Tuning an antibody Fv against a DUF2835 domain protein

A surface that mixes opposite charges with exposed greasy side chains poses an awkward problem: a binder must cover the nonpolar parts without stranding charged or polar groups away from water. The site considered here, on a DUF2835 domain-containing protein from Verrucomicrobiota, ran from a glutamate-bearing helix, through a loop with a tyrosine and a lysine, into a strand with a phenylalanine and an arginine. All structures and outcomes below were computed, and no affinity was measured.

Target sequence: MSTSAYFYLKLTTEELLEYYQGYKIFVRVRTYQGFTIKFRAEHLRQWVTPLGIDGEFEIVFDKHNQFVSLRRLRAKGV

Starting Fv: VH: EVQLQQSGAELVRPGASVKLSCTASGFSLALGVIHWVKQRPEQGLEWIGRIHVELGLTRYAPKFQDKATITADTSSNTAYLQLSSLTSEDTAVYYCTRILIDDGDYKQYWGQGTTLTVSS VL: DIQMTQTTSSLSASLGDRVTISCRASQDIDDELNWYQQKPDGTVKLLIYYASYLESGVPSRFSGSGSGTDYSLTISNLEQEDIATYFCQQFFKSPLTFGGGTKLEIK

Predicted complex (target, then binder):
């Protein structure tokens, strides 16, 4: 039904400004599964910090390749 | 009505400075990014730089780094392009344009352009 | 810097024609490309963003396509109001750069 993928994303503050009130809509990442995805930068809003973004994420798409969810993965014992 | 209104044509001498204005009506300038673009006859369009208006953060094309200064005043809803040490190469039409990503959609408006003539 | 090349600087077509304007980037720009229309009076507006998305209020006879380094703007059913110069512009990497323009005339 849905597909999960995992990726690491680091954006500096300057890079992040190209997305938020900027001129870029989509973030492009290479997943740990080895394929490239694009998703709307608005989905990252809750993890934006003054230093940018630096974290690991799970993204879920439905069977029509529509965005379902994005969540930050918590490092457990790492 | 949403528009960007640019200041009128300028005739200036070499070596002077000029400050061009771009005033928003129908929306707040604080939302989005203002870009400035130079157009010379037969030379096409050149990106000068942009300002992220809310944060006051600028970025310039390298060739304009020492020529142009981009500012904005949210209280007057106006963005500015200052050009220094003018030469004949600065004779051009200058456009401001505003980009906002709203609800996942791209919204972009252009000013009408300001003609700058640098003449001895 | 990324160079944007529009090899056709001028193009003549008839009303009702289908016209394709090409734009090539000096490197892959990941669909981060806009198309602009500049009317003879100098008025500029955005037609297409992200290579293929139609801007609100732009007639559906305009469409964009391409990927990687090669992009196209297509105007179907050409109308008199489409007399203009068309520019592509990349926003993949600073400095943002424009193609040289393609002037479209109706014969």
């Amino acid at each position: 039904m849905s597909t999960s993928a995992y990726f690491y994303l680091k954006l500096t503050t300057e890079e992040l400004l190209e997305y938020y009130q900027g001129y870029k809509i989509f973030v492009r990442v290479r997943t740990y599964q080895g394929f490239t995805i694009k998703f709307r930068a608005e989905h990252l809003r809750q993890w934006v910090t003054p230093l940018g973004i630096d974290g690991e994420f799970e993204i879920v798409f439905d069977k029509h390749n529509q965005f379902v969810s994005l969540r930050r993965l918590r490092a457990k014992g790492v | 009505e949403v528009q960007l209104q640019q200041s009128g044509a300028e005739l200036v001498r070499p070596g002077a400075s000029v400050k061009l204005s771009c005033t928003a009506s129908g929306f707040s300038l604080a939302l989005g990014v203002i870009h400035w673009v130079k157009q010379r006859p037969e030379q096409g369009l050149e990106w000068i730089g942009r300002i992220h208006v809310e944060l006051g953060l600028t970025r310039y094309a390298p060739k304009f780094q020492d020529k142009a200064t981009i500012t904005a005043d949210t209280s007057s809803n106006t963005a500015y392009l200052q050009l220094s040490s003018l030469t004949s190469e600065d004779t051009a039409v200058y456009y401001c344009t505003r980009i906002l990503i709203d609800d996942g959609d791209y919204k972009q408006y252009w000013g009408q352009g300001t003609t700058l003539t640098v003449s001895s | 810097d990324i160079q944007m090349t529009q090899t056709t600087s001028s193009l003549s077509a008839s009303l009702g024609d289908r016209v394709t304007i090409s734009c090539r980037a000096s490197q892959d720009i990941d669909d981060e490309l806009n198309w602009y229309q500049q009317k003879p009076d100098g008025t500029v507006k955005l037609l297409i963003y992200y290579a293929s998305y139609l801007e609100s209020g732009v007639p559906s006879r305009f469409s964009g396509s391409g990927s990687g380094t090669d992009y196209s703007l297509t105007i179907s059913n050409l109308e008199q109001e489409d007399i203009a110069t068309y520019f592509c512009q990349q926003f993949f990497k600073s400095p943002l750069t424009f193609g040289g323009g393609t002037k479209l005339e109706i014969k």

Numbering runs sequentially along each chain, without an antibody scheme. Binder residues are marked VH or VL, and unmarked residues belong to the target.

In the starting model, VH CDR-H2 faced the helix at Glu14, Leu17 and Gln21. Both chains surrounded the loop residue Tyr23, while VL also engaged Lys24, Ile25, Phe26 and Arg28. Each variant was built on the current lead, initially this starting Fv, and compared with it.

The first variant was VH Ala30→Leu + VL Phe91→Pro. The alanine, in CDR-H1, grazed Gln21, while the phenylalanine, in CDR-L3, lay against Tyr23 and Lys24. With these mutations, the binder appeared in the prediction to bind far less tightly, and the lead was kept. No reliable pose emerged. Proline removes the aromatic ring and constrains the backbone, a plausible cause, although the leucine could have contributed.

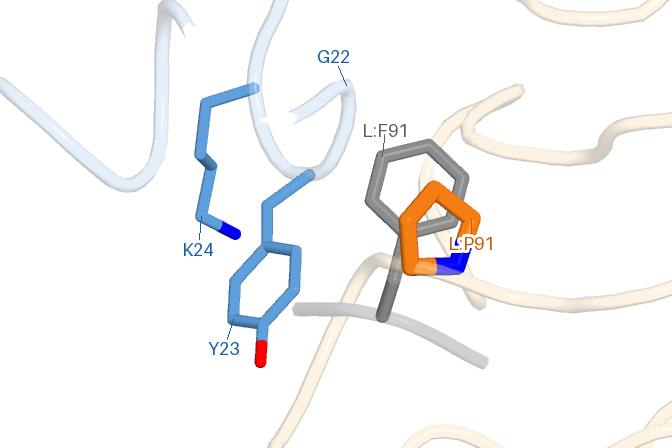
VL Phe91→Pro beside Gly22, Tyr23 and Lys24, with the old side chain gray, the new one orange and target residues blue. The close-ups each come from a single predicted structure, whose polar contacts are dashed; the description keeps to bonds found in a majority of the models.

VL Asp30→Gln + VL Tyr50→Leu altered CDR-L1 and CDR-L2. The aspartate formed salt bridges with Arg28 and Lys38, and the tyrosine rested on Ile25 and Phe26 and hydrogen-bonded to their backbone. Once these mutations were in place, the binder was predicted to bind much more loosely, and they were dropped. The complex could not be modelled with confidence. Glutamine lacks the charge, and leucine lacks both ring and hydroxyl, so either loss might have mattered.

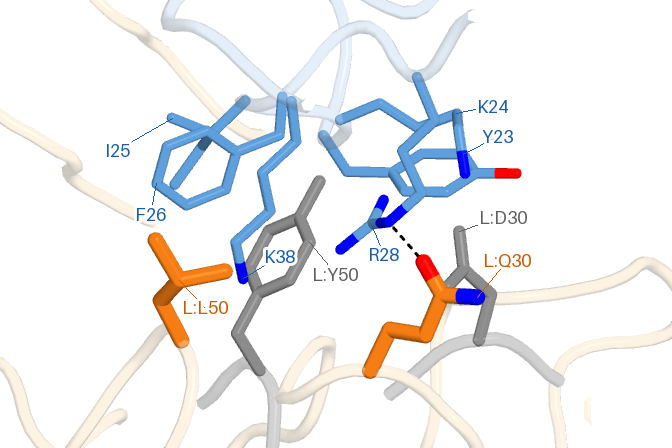
VL Tyr50→Leu and VL Asp30→Gln near Ile25, Phe26, Arg28 and Lys38.

VL Asp30→Glu lengthened that same acidic partner of Arg28 and Lys38 by one methylene. It appeared to have essentially no effect on predicted binding, so the lead stood. Glutamate kept the Arg28 salt bridge and added a backbone hydrogen bond to that residue, but lost Lys38. Some VH contacts also shifted, and the gains and losses may have cancelled.

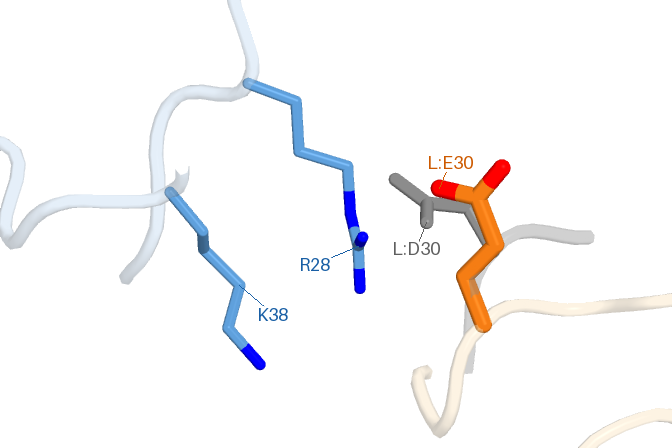
VL Asp30→Glu with Arg28 and Lys38.

VL Glu32→Leu replaced a CDR-L1 residue that lay along Lys24 and paired with its charge. Incorporating it was predicted to reduce affinity sharply, and it was discarded. The model gave no dependable binding mode. Leucine could cover the lysine's hydrocarbon stem but cannot compensate its ammonium group, which suggested that the salt bridge was important.

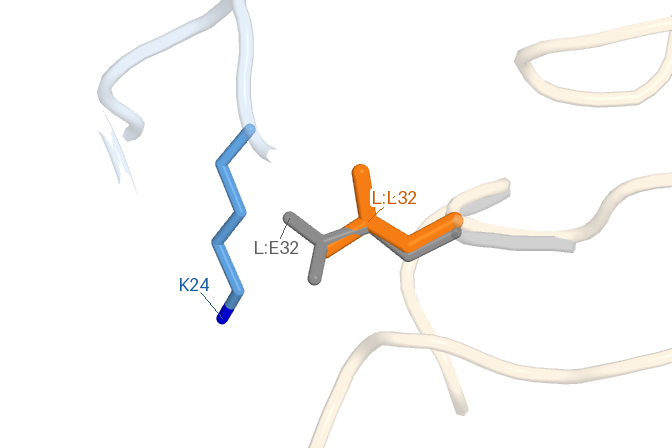
VL Glu32→Leu near Lys24, with the variant laid onto the earlier design's pose.

VL Phe91→Gln changed only the ring that contacted Tyr23 and Lys24. With it, the modelled binder held the target far less firmly, and phenylalanine stayed. Again the pose was uncertain. A flexible, polar amide is probably a poor substitute for a broad nonpolar face, and this result showed that losing the phenylalanine could by itself account for an outcome as poor as the first variant's.

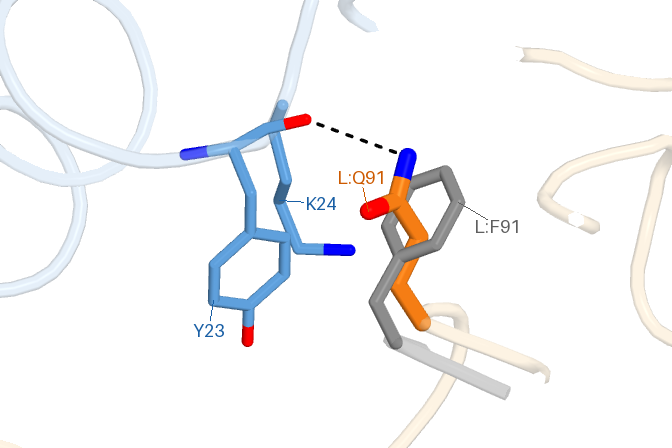
VL Phe91→Gln beside Tyr23 and Lys24.

VH Gly32→Ser added a small side chain where CDR-H1 just brushed Gln21. With it, the binder appeared to bind about as tightly in the model, and the lead was unchanged. Serine remained marginal to the interface. Other contacts rearranged, including new ones to Glu14, but the serine itself seemed to be tolerated without offering anything.

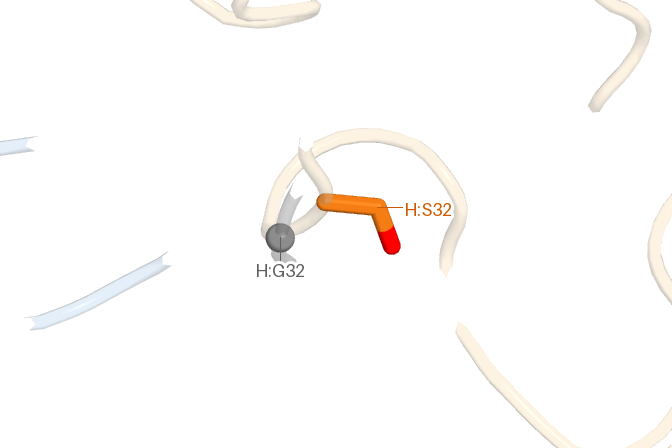
VH Gly32→Ser, with the old binder laid onto the new pose and no target residue close enough to be drawn.

VH His52→Tyr + VL Asp30→Tyr changed opposite ends of the site. The histidine, in CDR-H2, touched Leu17 and Gln21 and hydrogen-bonded to the Tyr20 backbone, while the aspartate paired with Arg28 and Lys38. Once both tyrosines were introduced, the binder was predicted to bind more tightly, and this became the current lead. VH Tyr52 covered Leu17, Gln21 and Gly22 and hydrogen-bonded to the Glu18 backbone instead. VL Tyr30 lay against Arg28 without the salt bridges, and VH Arg50 gained one to Glu14. Aromatic rings suit both helix surfaces and arginine side chains, so either mutation could have helped. Evidently a negative charge at VL position 30 was dispensable in this combination.

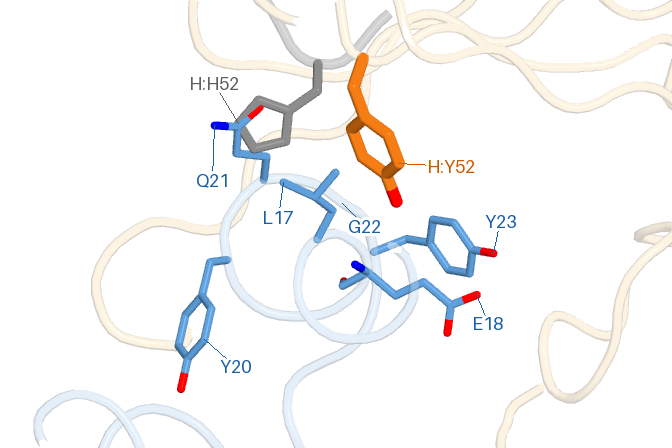
VH His52→Tyr among Leu17, Glu18, Tyr20, Gln21 and Gly22.

VL Tyr53→Trp + VL Phe91→Ser combined a CDR-L2 position that skimmed Phe26 with the ring against Tyr23 and Lys24. The pair appeared to impair predicted binding severely and was rejected. No trustworthy complex was obtained. Given the glutamine result at VL position 91, serine was the likelier culprit, though the tryptophan's own effect remained unknown.

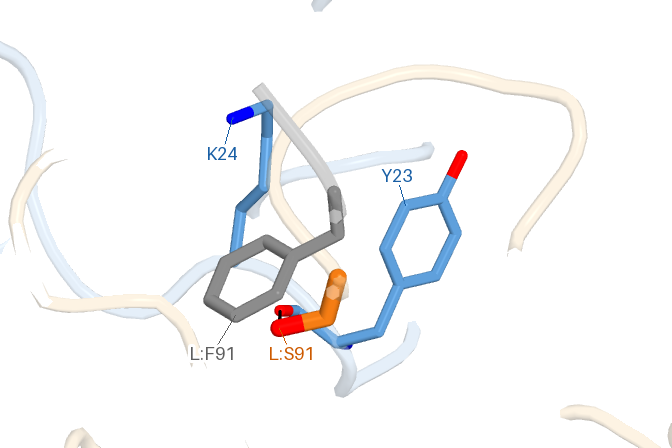
VL Phe91→Ser next to Tyr23 and Lys24.

VH Tyr52→Thr shortened the side chain that spanned Leu17, Gln21 and Gly22 and bonded to the Glu18 backbone. Incorporating it lowered the computed affinity, so tyrosine was retained. Threonine scarcely reached Leu17 and Gln21, and the hydrogen bond vanished. It has a hydroxyl too, but apparently too short a reach to use it here.

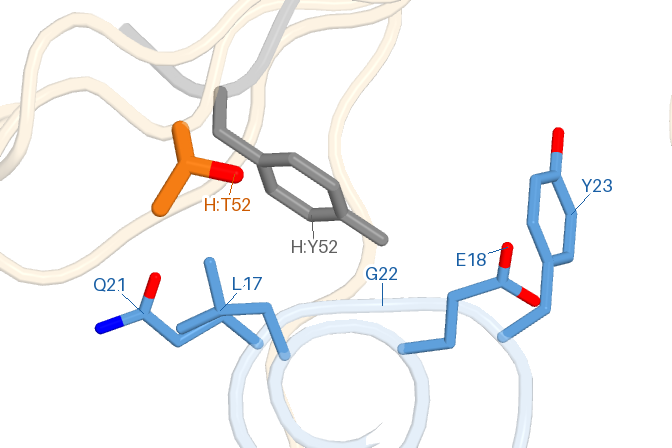
VH Tyr52→Thr near Leu17, Glu18, Gln21 and Gly22.

VH Thr58→Ser removed a methyl group from a CDR-H2 residue with no persistent target contact. With it, the binder was predicted to hold the target about as firmly, and it was not carried forward. Serine made no lasting contact either, and the small shifts elsewhere seemed inconsequential.

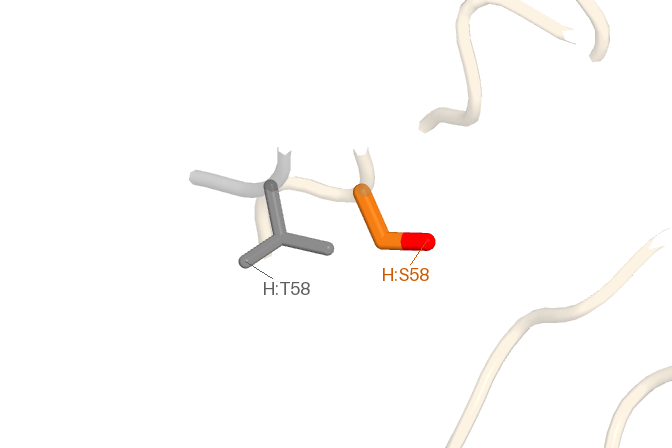
VH Thr58→Ser, with no target residue near enough to be shown.

VL Phe92→Tyr added a hydroxyl to a CDR-L3 residue whose backbone hydrogen-bonded to Lys24. With it, the modelled binder appeared to bind just about as tightly, leaving the lead in place. The same bond persisted, as might be expected when a contact uses the main chain and the side chain changes little.

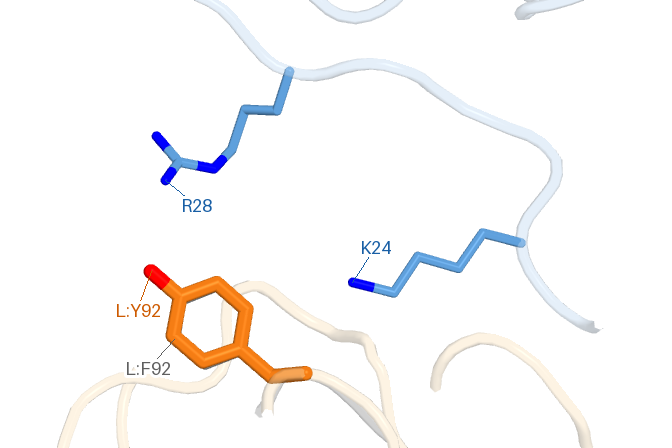
VL Phe92→Tyr near Lys24 and Arg28.

VH Ile99→Pro changed a residue at the base of CDR-H3 that touched Tyr23. Once it was made, the binder was predicted to bind far more tightly, and the variant became the current lead. Proline contacted Gly22 as well as Tyr23, and the VH Leu31 backbone gained a hydrogen bond to Gln21, while VH Val33 left Gly22 and VH Leu55 left Leu17. Its compact ring may have fitted the target loop closely and stiffened CDR-H3 in a useful shape. The contacts alone did not explain so large a gain.

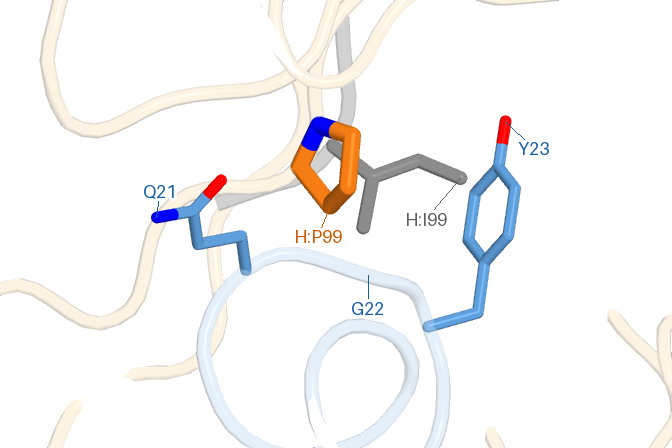
VH Ile99→Pro beside Gln21, Gly22 and Tyr23.

VH Gln108→Val altered the other end of CDR-H3, where the glutamine by now touched Tyr23. It appeared to improve predicted binding and joined the current lead. Valine kept that contact, and VL Gln89 also came against Tyr23. A small hydrophobic side chain probably lined the space around the ring better than an amide, which is costly to remove from water.

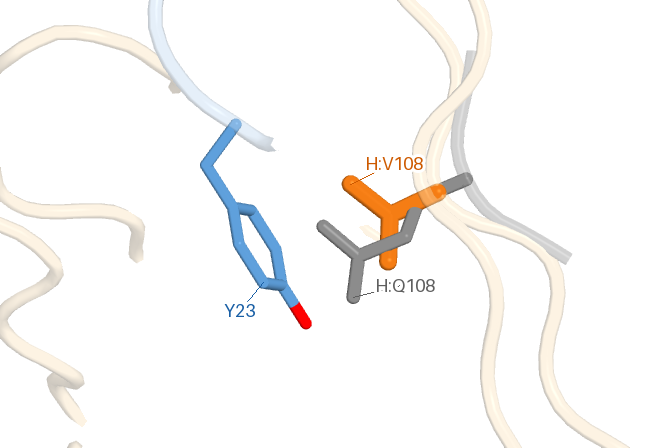
VH Gln108→Val next to Tyr23.

VH Gly32→Arg + VH Tyr52→Trp enlarged two residues facing the helix. The glycine lay at the fringe of Gln21, and the tyrosine contacted Leu17, Gln21 and the Glu18 backbone. Incorporating both was expected from the model to reduce affinity greatly, and neither was kept. Tryptophan still covered Leu17 and Gln21 but lost the hydrogen bond, arginine gained no substantial contact, and VH Leu57 lost a contact with Glu14. The missing hydroxyl or the extra bulk at either position could have been responsible.

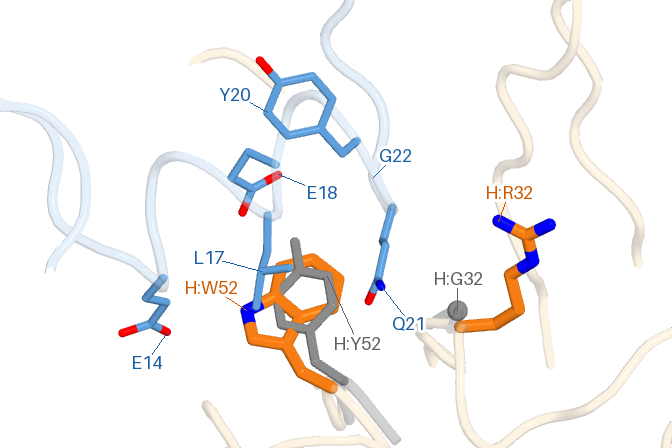
VH Tyr52→Trp and VH Gly32→Arg near Glu14, Leu17, Glu18 and Gln21.

VH Arg50→Ser + VH Tyr106→Asp replaced a salt-bridge partner of Glu14 and a CDR-H3 ring that covered Tyr23 and Ile25 while hydrogen-bonding to the Tyr23 backbone. With these mutations, the binder held the target less firmly in the prediction, so the lead remained. Neither new residue kept a stable contact. VH Arg59 switched from Glu14 to Glu18, and VH Leu31 and VH Tyr52 lost their hydrogen bonds. The shorter side chains probably loosened the fit, but their shares could not be separated.

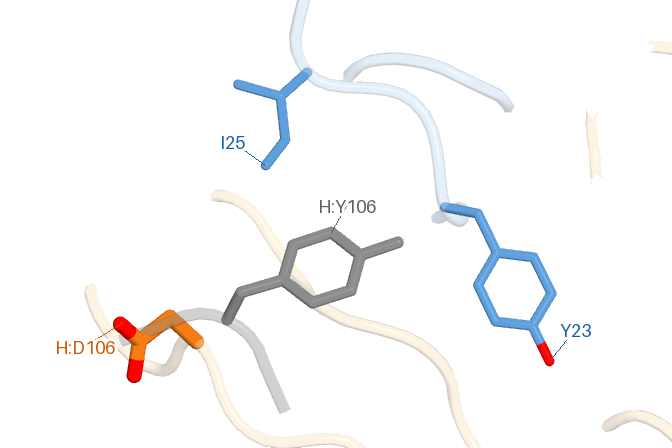
VH Tyr106→Asp beside Tyr23 and Ile25.

VH Tyr52→Leu put an aliphatic group in place of the ring that met Leu17, Gln21 and the Glu18 backbone. With it, the binder appeared to bind less tightly in the model, and it was set aside. Leucine touched Glu14 and Leu17 but gave up Gln21 and the hydrogen bond. New contacts from neighbors, including a VH Arg50 salt bridge to Glu18, did not compensate. Together with threonine, this suggested that the position favored a ring and a well-placed polar tip.

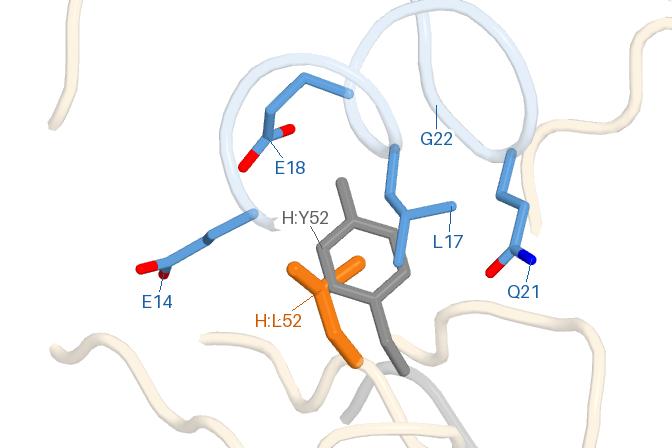
VH Tyr52→Leu near Glu14, Leu17, Glu18 and Gln21.

VH Gly32→Tyr + VL Leu96→Ala changed the glycine bordering Gln21 and a CDR-L3 leucine that pressed against Tyr23. Once both were included, the binder was predicted to bind much more loosely, and the lead was retained. The tyrosine stayed peripheral and alanine no longer reached Tyr23, although VL Gln89 gained a hydrogen bond to it. A gap beside Tyr23 was a plausible cause, as was crowding at VH position 32.

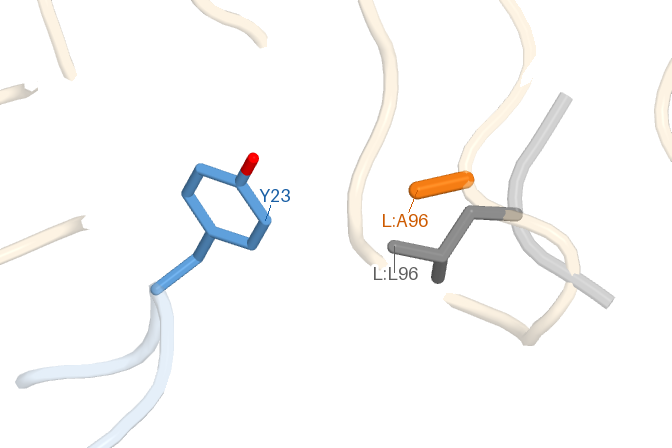
VL Leu96→Ala next to Tyr23.

The best design overall carried VH His52→Tyr + VH Ile99→Pro + VH Gln108→Val + VL Asp30→Tyr. Its interface was modelled with confidence, and its predicted binding was far better than that of the starting Fv.

Final Fv: VH: EVQLQQSGAELVRPGASVKLSCTASGFSLALGVIHWVKQRPEQGLEWIGRIYVELGLTRYAPKFQDKATITADTSSNTAYLQLSSLTSEDTAVYYCTRPLIDDGDYKVYWGQGTTLTVSS VL: DIQMTQTTSSLSASLGDRVTISCRASQDIYDELNWYQQKPDGTVKLLIYYASYLESGVPSRFSGSGSGTDYSLTISNLEQEDIATYFCQQFFKSPLTFGGGTKLEIK

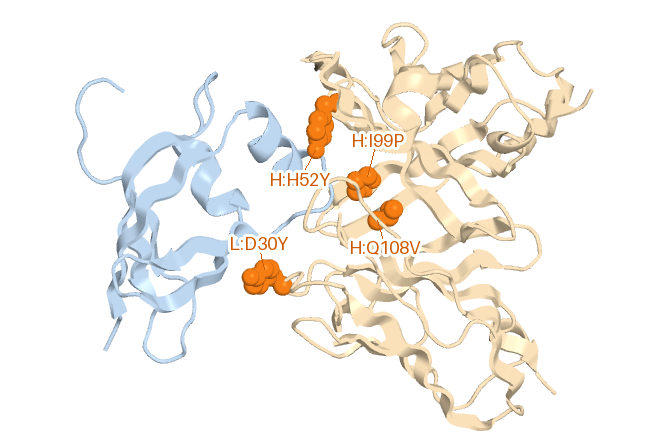
The final complex, with the target pale blue, the binder pale orange and side chains that differ from the start shown as orange spheres.

The predictions favored, above all, a snug and largely nonpolar enclosure for Tyr23. VH Pro99, VH Val108 and the aromatic VL Phe91 had direct support from single mutations, with VH His35, VH Tyr106, VL Gln89 and VL Leu96 completing the lining. Beside it, Lys24 called for an acidic partner at VL position 32. On the helix, the models preferred tyrosine at VH position 52, covering Leu17 and Gln21 and bonding to the Glu18 backbone, with VH Arg50 and VH Arg59 answering Glu14. Along the strand, VL Tyr50 supplied a ring and hydrogen bonds to the target backbone, and Arg28 accepted either an acid or a tyrosine at VL position 30.

The predictions argued against a polar replacement for VL Phe91, a hydrophobic one for VL Glu32, and threonine or leucine at VH position 52. On weaker evidence from paired mutations, they also discouraged shrinking VL Tyr50, VL Leu96, VH Arg50 or VH Tyr106, and adding bulk at VH position 32.